# Engineering a nanobody against an I42 family protease inhibitor

The target is a bacterial protease inhibitor I42 family protein.

Target sequence: MIDICLGERIRIRLPENATTGYRWAIDHVDQTLIETITTEPHYPSNAVGSGGEVEFIFQSKKIGSGEIALKHWRHWEGDSSITQRFLLHFNVRS

Starting nanobody, numbered sequentially along the chain: DVQLQASGGGSVQAGGSLRLSCVASQNIFYSFTAGWYRQVPGSQRERVALIYGGVTNYAGSVEGRFTISRDNAKNSIYLQMNNLKPEDSAVYYCRAVRENEYWGQGTQVTVSS

Co-folded model of the target and the binder:
Amino acid sequence: MIDICLGERIRIRLPENATTGYRWAIDHVDQTLIETITTEPHYPSNAVGSGGEVEFIFQSKKIGSGEIALKHWRHWEGDSSITQRFLLHFNVRS
Amino acid sequence: DVQLQASGGGSVQAGGSLRLSCVASQNIFYSFTAGWYRQVPGSQRERVALIYGGVTNYAGSVEGRFTISRDNAKNSIYLQMNNLKPEDSAVYYCRAVRENEYWGQGTQVTVSS
């Protein structure tokens, strides 16, 4: 659980190796409380063995409590391909 | 019991940079919500930044200028402060919380115009 103020952003960085075809994606978010701003891949060209990261940026737009759920999958293989999940509980305050 | 020690404050001109450090006496930052707070005389402490695992959040007034980071091997968190402004002048405190709450001693940051 994290507490943030209305209008502030939540930044989530997760490891991701694009060469495997697996990507982090939004499983669900409470769209009445937060808005997806961007998803930014960070794949360093020389990062042998360390892979890369992806950053999800959300911005709060309403006071309340909710969650962000992300999944690591190959979208063309569907939910049976999910290898990892990420869940964050958050509270937006004035 | 856990002790947090903040350091790295000082005086800089507007537009300058500082890096704050907070070292814990035990390995706690891997699982605690950690952050930086600041206080000017006569005001309440305000949250500047937080970090929890791969999650970060910043106060709107510092978004894009400040970066919080963690090094679990050194039991430390950091605050890189760039493009400093006179309104950033304050005493800065580090905090770590899970079931218990720990505060560091403050480190003064003074930004002159």
């Amino acid at each position: 659980m994290i507490d943030i103020c209305l209008g502030e952003r939540i930044r989530i960085r997760l490891p991701e190796n694009a060469t495997t075809g697996y990507r982090w994606a939004i499983d669900h978010v409470d769209q009445t409380l937060i808005e997806t701003i961007t998803t930014e891949p960070h794949y360093p060209s020389n990062a042998v063995g360390s892979g890369g990261e992806v950053e999800f940026i959300f911005q709060s737009k309403k006071i309340g409590s909710g969650e962000i759920a992300l999944k690591h999958w190959r979208h063309w293989e569907g939910d049976s391909s999910i290898t990892q999940r990420f869940l964050l509980h958050f509270n937006v305050r004035s | 019991d856990v002790q947090l020690q903040a350091s790295g404050g000082g005086s800089v001109q507007a537009g300058g940079s500082l890096r704050l450090s907070c070292v814990a006496s035990q390995n706690i930052f891997y699982s605690f919500t950690a952050g930086w707070y600041r206080q000017v005389p006569g005001s309440q402490r305000e949250r500047v930044a937080l970090i929890y695992g791969g999650v970060t959040n910043y106060a709107g007034s510092v978004e894009g200028r400040f970066t919080i980071s963690r090094d679990n091997a050194k039991n430390s968190i950091y605050l890189q402060m760039n493009n400093l402004k006179p309104e950033d002048s304050a005493v800065y405190y580090c905090r770590a919380v899970r079931e218990n709450e720990y505060w560091g001693q403050g480190t003064q940051v003074t930004v002159s115009s």

Every structure and every effect on binding here is a computed prediction, not a measurement.

## The CDR2 strand and its hydrophobic neighbours

What happens to predicted binding with G54A/V55G is that it falls far below that of the starting design, the first incumbent. In the incumbent, binder Gly54 makes a backbone-to-backbone hydrogen bond with target Arg13, and binder Val55 rests against target Phe86 and Leu88. The variant has no reliable bound structure. Removing valine's nonpolar surface may be responsible, but the two swaps cannot be separated.

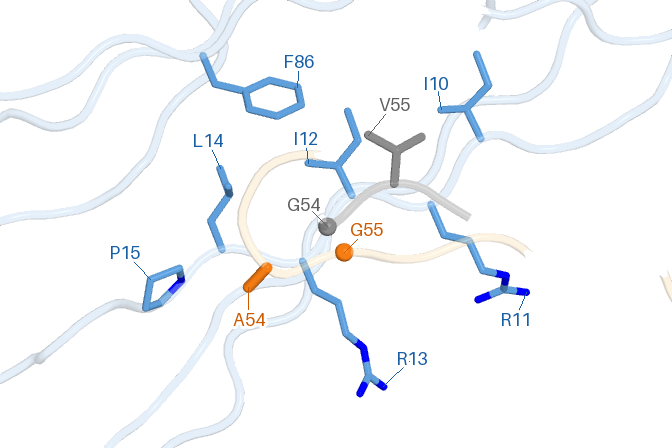
G54A/V55G near target Ile12, Arg13 and Phe86, with old side chains gray, new ones orange and target residues blue. The close-ups each come from a single predicted structure, whose polar contacts are dashed; the text follows the consensus of the predictions, so the two can differ.

Relative to the incumbent, T56Q/N57P makes the modelled interaction much weaker. Binder Thr56 originally pairs backbones with target Arg11, while binder Asn57 touches target Ile4 and hydrogen bonds to target Glu8 and the Arg9 backbone. The variant cannot be placed with confidence. Proline lacks both asparagine's side-chain amide and a backbone NH, so it plausibly disrupts this strand.

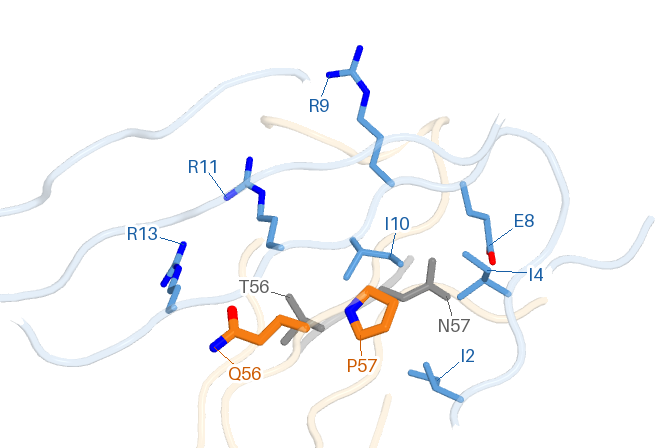
T56Q/N57P beside target Ile4, Glu8, Arg9 and Arg11.

Compared with the incumbent, V55W/Y58D is computed to be far worse. Tryptophan replaces the compact valine beside target Phe86 and Leu88, and aspartate replaces a tyrosine that only grazes target Glu8, Arg9 and Arg11. No dependable complex emerges, perhaps because the indole ring is too bulky.

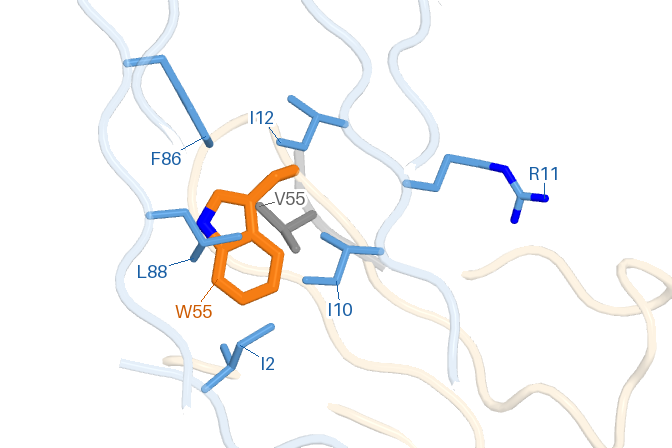
V55W near target Ile12, Phe86 and Leu88.

Against the incumbent, the G54H/V55K variant loses heavily on predicted affinity. Its binding geometry is uncertain, but lysine would bring a charge to the nonpolar surface under binder Val55, and histidine could crowd the backbone bond to target Arg13.

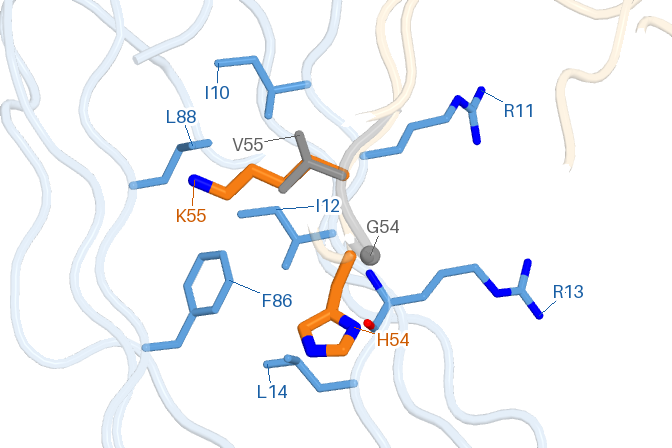
G54H/V55K overlaid on the incumbent's pose, near target Arg13, Phe86 and Leu88.

With Y52W/V55W, predicted binding drops far below the incumbent's. Binder Tyr52 originally lies against target Ile2, and binder Val55 against target Phe86 and Leu88. Both replacements are hydrophobic, yet no convincing arrangement results, suggesting that size and shape also matter.

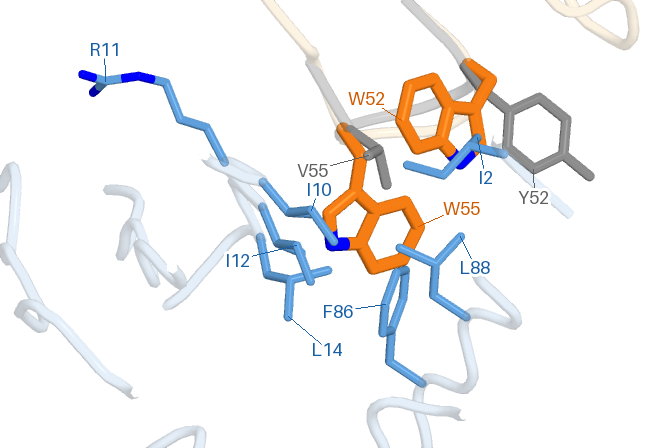
Y52W/V55W overlaid on the incumbent's pose, near target Ile2, Phe86 and Leu88.

Relative to the incumbent, G54E/V55D greatly weakens the predicted interaction. Acidic side chains might seem suited to nearby target Arg11 and Arg13, but binder positions 56 and 54 hold those arginines by the backbone, and the valine faces nonpolar residues. The variant has no trustworthy placement, possibly because burying carboxylates is costly.

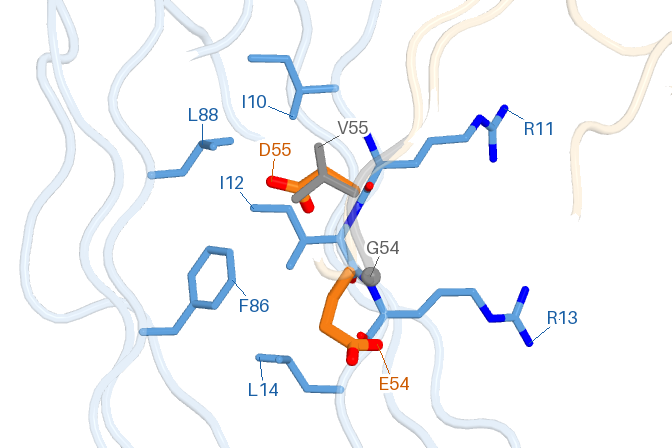
G54E/V55D overlaid on the incumbent's pose, near target Arg11, Arg13 and Phe86.

## Backbone partners along the target strand

Against the incumbent, the N57V/Y58D variant roughly ties on predicted affinity. Binder Val57 gives up asparagine's hydrogen bonds and nestles against target Ile4, Glu8 and Ile10. Binder Asp58 adds a backbone bond with target Arg9 and a salt bridge with target Arg11.

Elsewhere, binder Arg47 gains a hydrogen bond to the target Asp3 backbone, but binder Tyr52 leaves target Ile2 and binder Glu63 loses its salt bridge to target Arg11. Gains and losses appear to cancel, and the starting design stays. The tolerance of Y58D here also points to tryptophan as the likelier problem in V55W/Y58D.

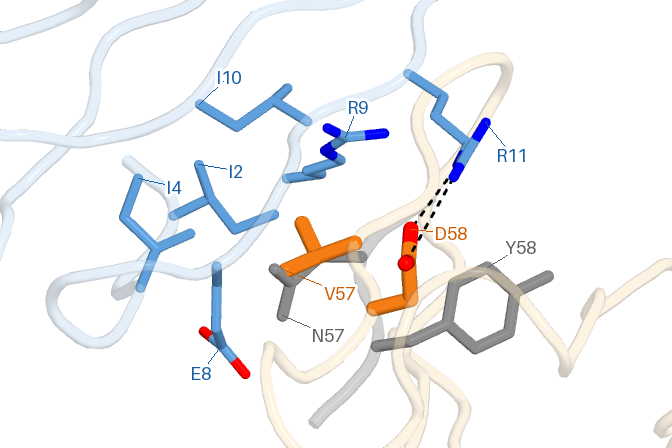
N57V/Y58D beside target Ile4, Glu8, Arg9 and Arg11.

Compared with the incumbent, G54S is computed to be better. Binder Ser54 keeps the backbone pairing with target Arg13 and adds another hydrogen bond to that residue's backbone. The gain belongs to this single swap, and the extra bond is a likely reason. G54S is carried forward as the new incumbent.

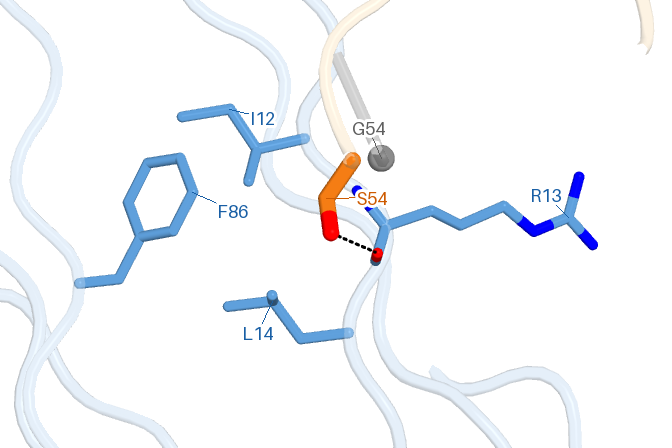
G54S beside target Ile12, Arg13, Leu14 and Phe86.

## CDR2 side chains and the adjoining CDR1

Against the new incumbent, the Y52F variant loses badly on predicted affinity. Binder Tyr52 contacts target Ile2 and Leu88, which phenylalanine might be expected to do equally well. Yet removing the hydroxyl leaves no reliable complex, a result these contacts do not explain.

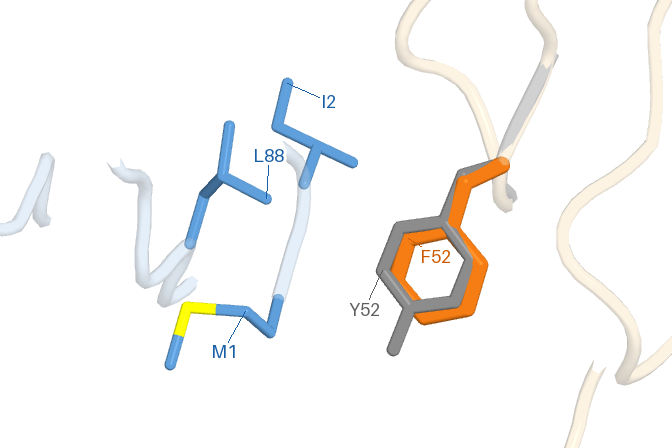
Y52F overlaid on the incumbent's pose, near target Met1, Ile2 and Leu88.

With S54E/A59N, predicted binding goes down sharply from the incumbent's level. Binder Glu54 retains the backbone pairing with target Arg13 but trades serine's extra bond for contact with target Leu14 and Phe86. Binder position 59 only brushes target Glu8, before and after. A charge pressed against nonpolar side chains is the probable cost, although neither swap is isolated.

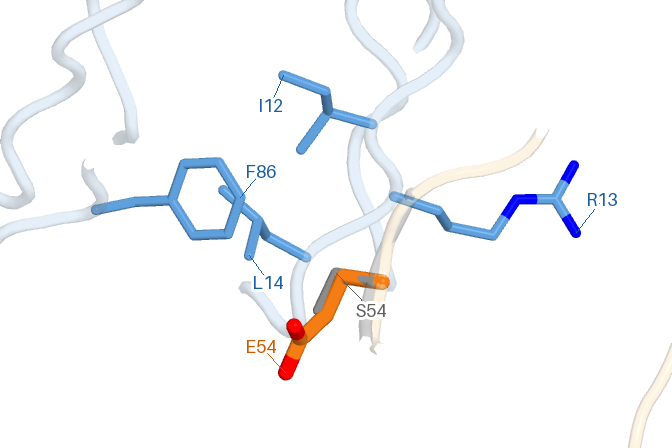
S54E beside target Arg13, Leu14 and Phe86.

Relative to the incumbent, L50I/N57S makes the modelled interaction weaker. Binder Ile50 settles against target Ile2, which leucine only skims. Binder Ser57 keeps the bond to the target Arg9 backbone but loses the contact with target Ile4 and the bond to target Glu8. The shorter side chain seems to surrender more than isoleucine supplies.

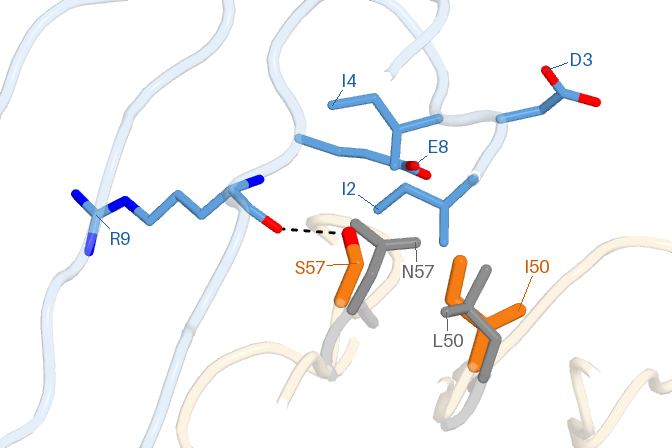
L50I/N57S near target Ile2, Ile4, Glu8 and Arg9.

Compared with the incumbent, S31R is computed to be about equivalent. Neither serine nor arginine at this CDR1 position makes a lasting contact with the target, and the swap is not kept.

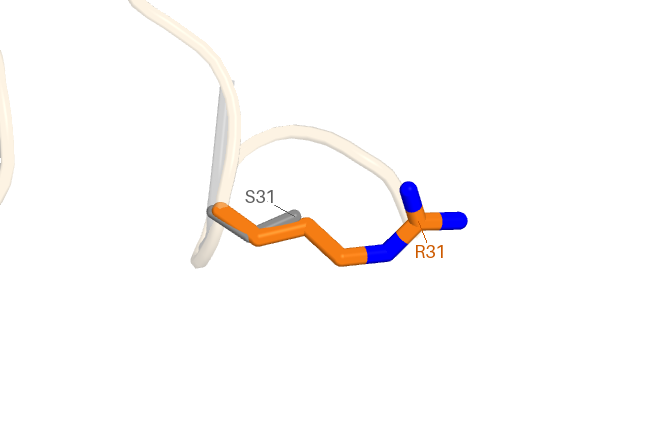
S31R, with no target residue close enough to draw.

Against the incumbent, the S54R/V55L variant loses by a wide margin on predicted affinity. It replaces the serine bonded to target Arg13 and the valine that, in this incumbent, leans on target Leu88. No credible bound structure results, and either larger side chain could crowd the paired strands.

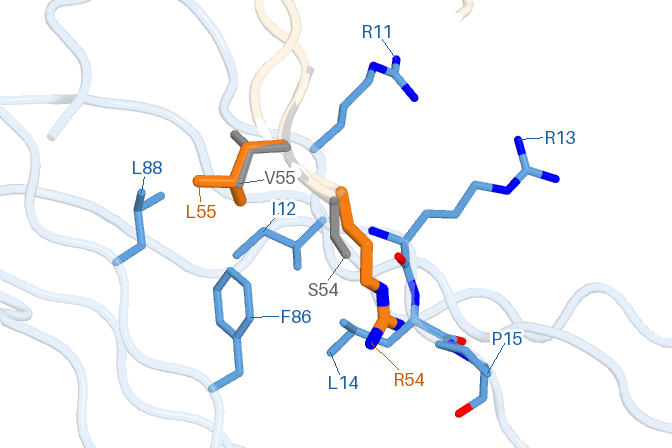
S54R/V55L overlaid on the incumbent's pose, near target Arg13, Phe86 and Leu88.

With F32Y, predicted binding stays about level with the incumbent's. This CDR1 residue has no persistent target contact with or without the hydroxyl, so the incumbent still carries only G54S.

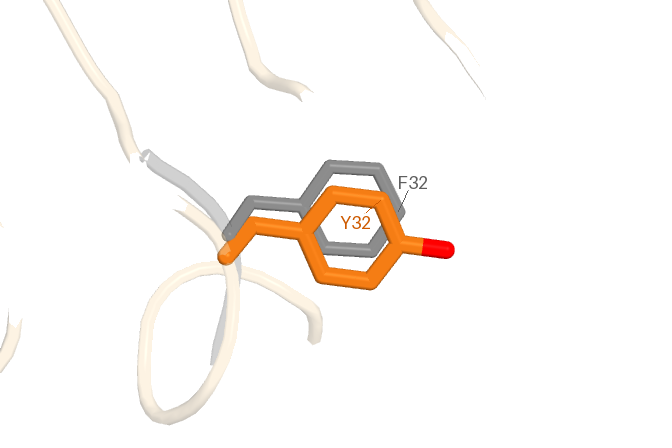
F32Y, with no target residue close enough to draw.

## The nonpolar surface from target Leu14 to Ile2

Relative to the incumbent, T33I/S54P makes the predicted interaction stronger. Binder Pro54 gives up serine's extra bond but keeps the backbone pairing with target Arg13 and fits against target Ile12, Leu14 and Phe86. Binder Val55 also regains contact with target Phe86. Binder Ile33 only grazes target Met1 and Ile2, much as threonine grazes Met1.

Proline's compact, uncharged ring plausibly suits this patch better than glutamate does, and may stiffen the loop, though its contribution cannot be separated from isoleucine's. Both swaps pass into the new incumbent.

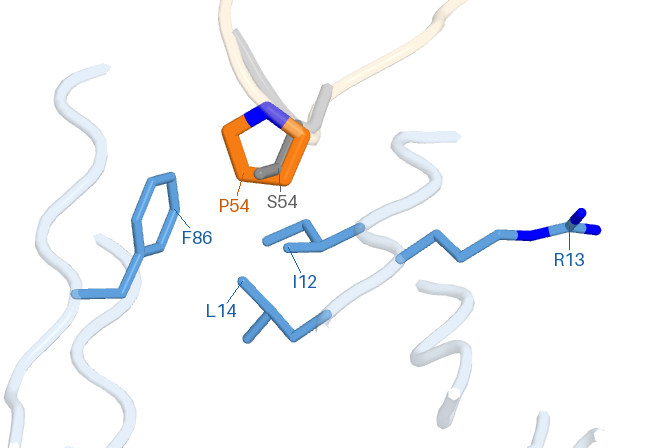
S54P beside target Ile12, Arg13, Leu14 and Phe86.

Compared with this incumbent, N57R is computed to be far worse. Binder Arg57 forms a salt bridge with target Glu8, bonds to the target Asp3 backbone, and lies along target Ile4, Glu8 and Ile10. These contacts look favorable and do not explain the drop. Losing asparagine's bond to the target Arg9 backbone is unlikely to be the whole cause, since N57V/Y58D ties without it, so arginine's bulk or charge may matter.

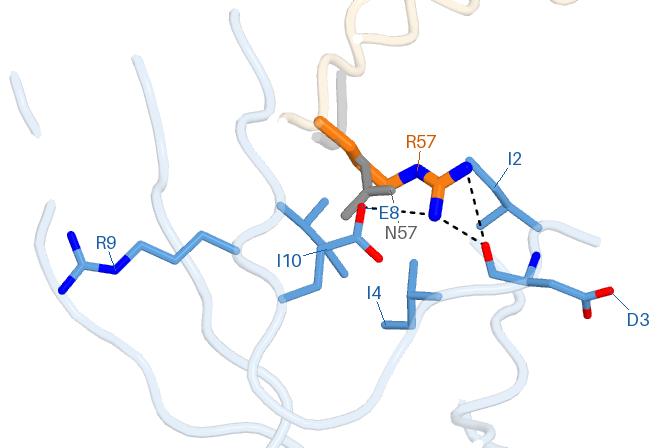
N57R near target Asp3, Ile4, Glu8 and Ile10.

Against the incumbent, the V55L/T56K variant loses heavily on predicted affinity. The swaps alter the valine facing target Phe86 and Leu88 and the threonine paired with target Arg11, leaving the binding geometry unresolved. Both original residues are beta-branched and favor strands, so their loss may loosen the pairing. Lysine could also be repelled by the target's arginines.

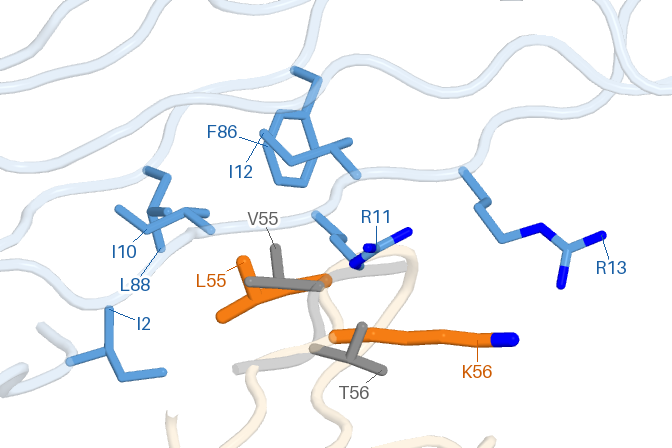
V55L/T56K near target Arg11, Arg13, Phe86 and Leu88.

With Y52L/A59Y, predicted binding falls far below the incumbent's. Leucine removes the aromatic ring lying on target Ile2 and Leu88, while tyrosine adds bulk where binder Ala59 scarcely reaches target Glu8. The variant cannot be positioned reliably. The earlier Y52F result makes position 52 the likelier cause.

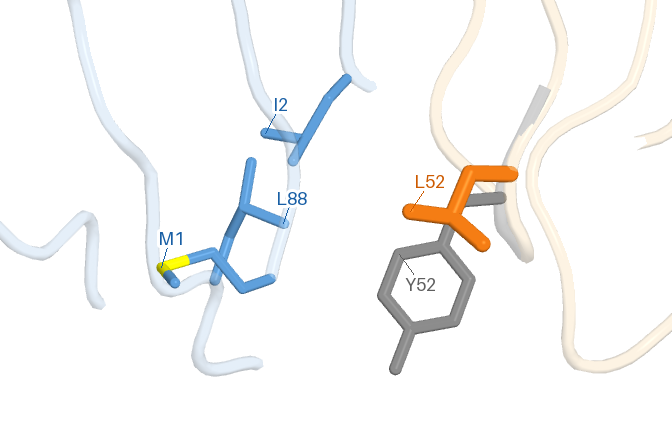
Y52L near target Met1, Ile2 and Leu88.

## The interface as a whole

The best design carries T33I/G54P relative to the start. It is predicted to bind far better than the starting nanobody, and its interface is modelled with confidence.

Final sequence: DVQLQASGGGSVQAGGSLRLSCVASQNIFYSFIAGWYRQVPGSQRERVALIYGPVTNYAGSVEGRFTISRDNAKNSIYLQMNNLKPEDSAVYYCRAVRENEYWGQGTQVTVSS

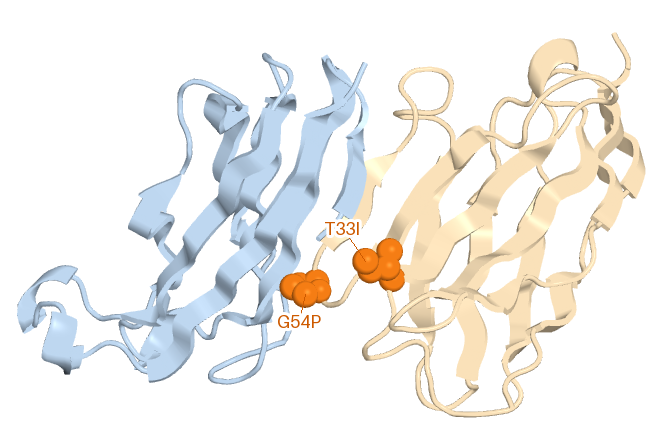
The final complex, with the target pale blue, the binder pale orange and the changed binder side chains, Ile33 and Pro54, as orange spheres.

The predictions favor a binder whose CDR2 pairs with the target's strand, with the backbones of binder positions 54 and 56 bonded to target Arg13 and Arg11. Binder position 54 does best with a compact, uncharged residue: serine improves on glycine, and proline, together with Ile33, improves further.

They also favor keeping binder Tyr52 against target Ile2 and Leu88, and binder Val55 against target Phe86 and Leu88, although Val55 and Thr56 are only ever changed alongside another residue. At binder position 57, asparagine's neutral amide reaches target Glu8 and the Arg9 backbone, while valine combined with Asp58 is a comparable alternative in the starting design. Binder framework residues Arg47 and Glu63, never swapped, supply salt bridges to target Glu8 and Arg11.

The swaps at binder positions 31 and 32 make little difference. What the predictions disfavor is charge or large side chains at binder positions 54 and 55, replacement of Tyr52, and arginine, or probably proline or serine, at position 57.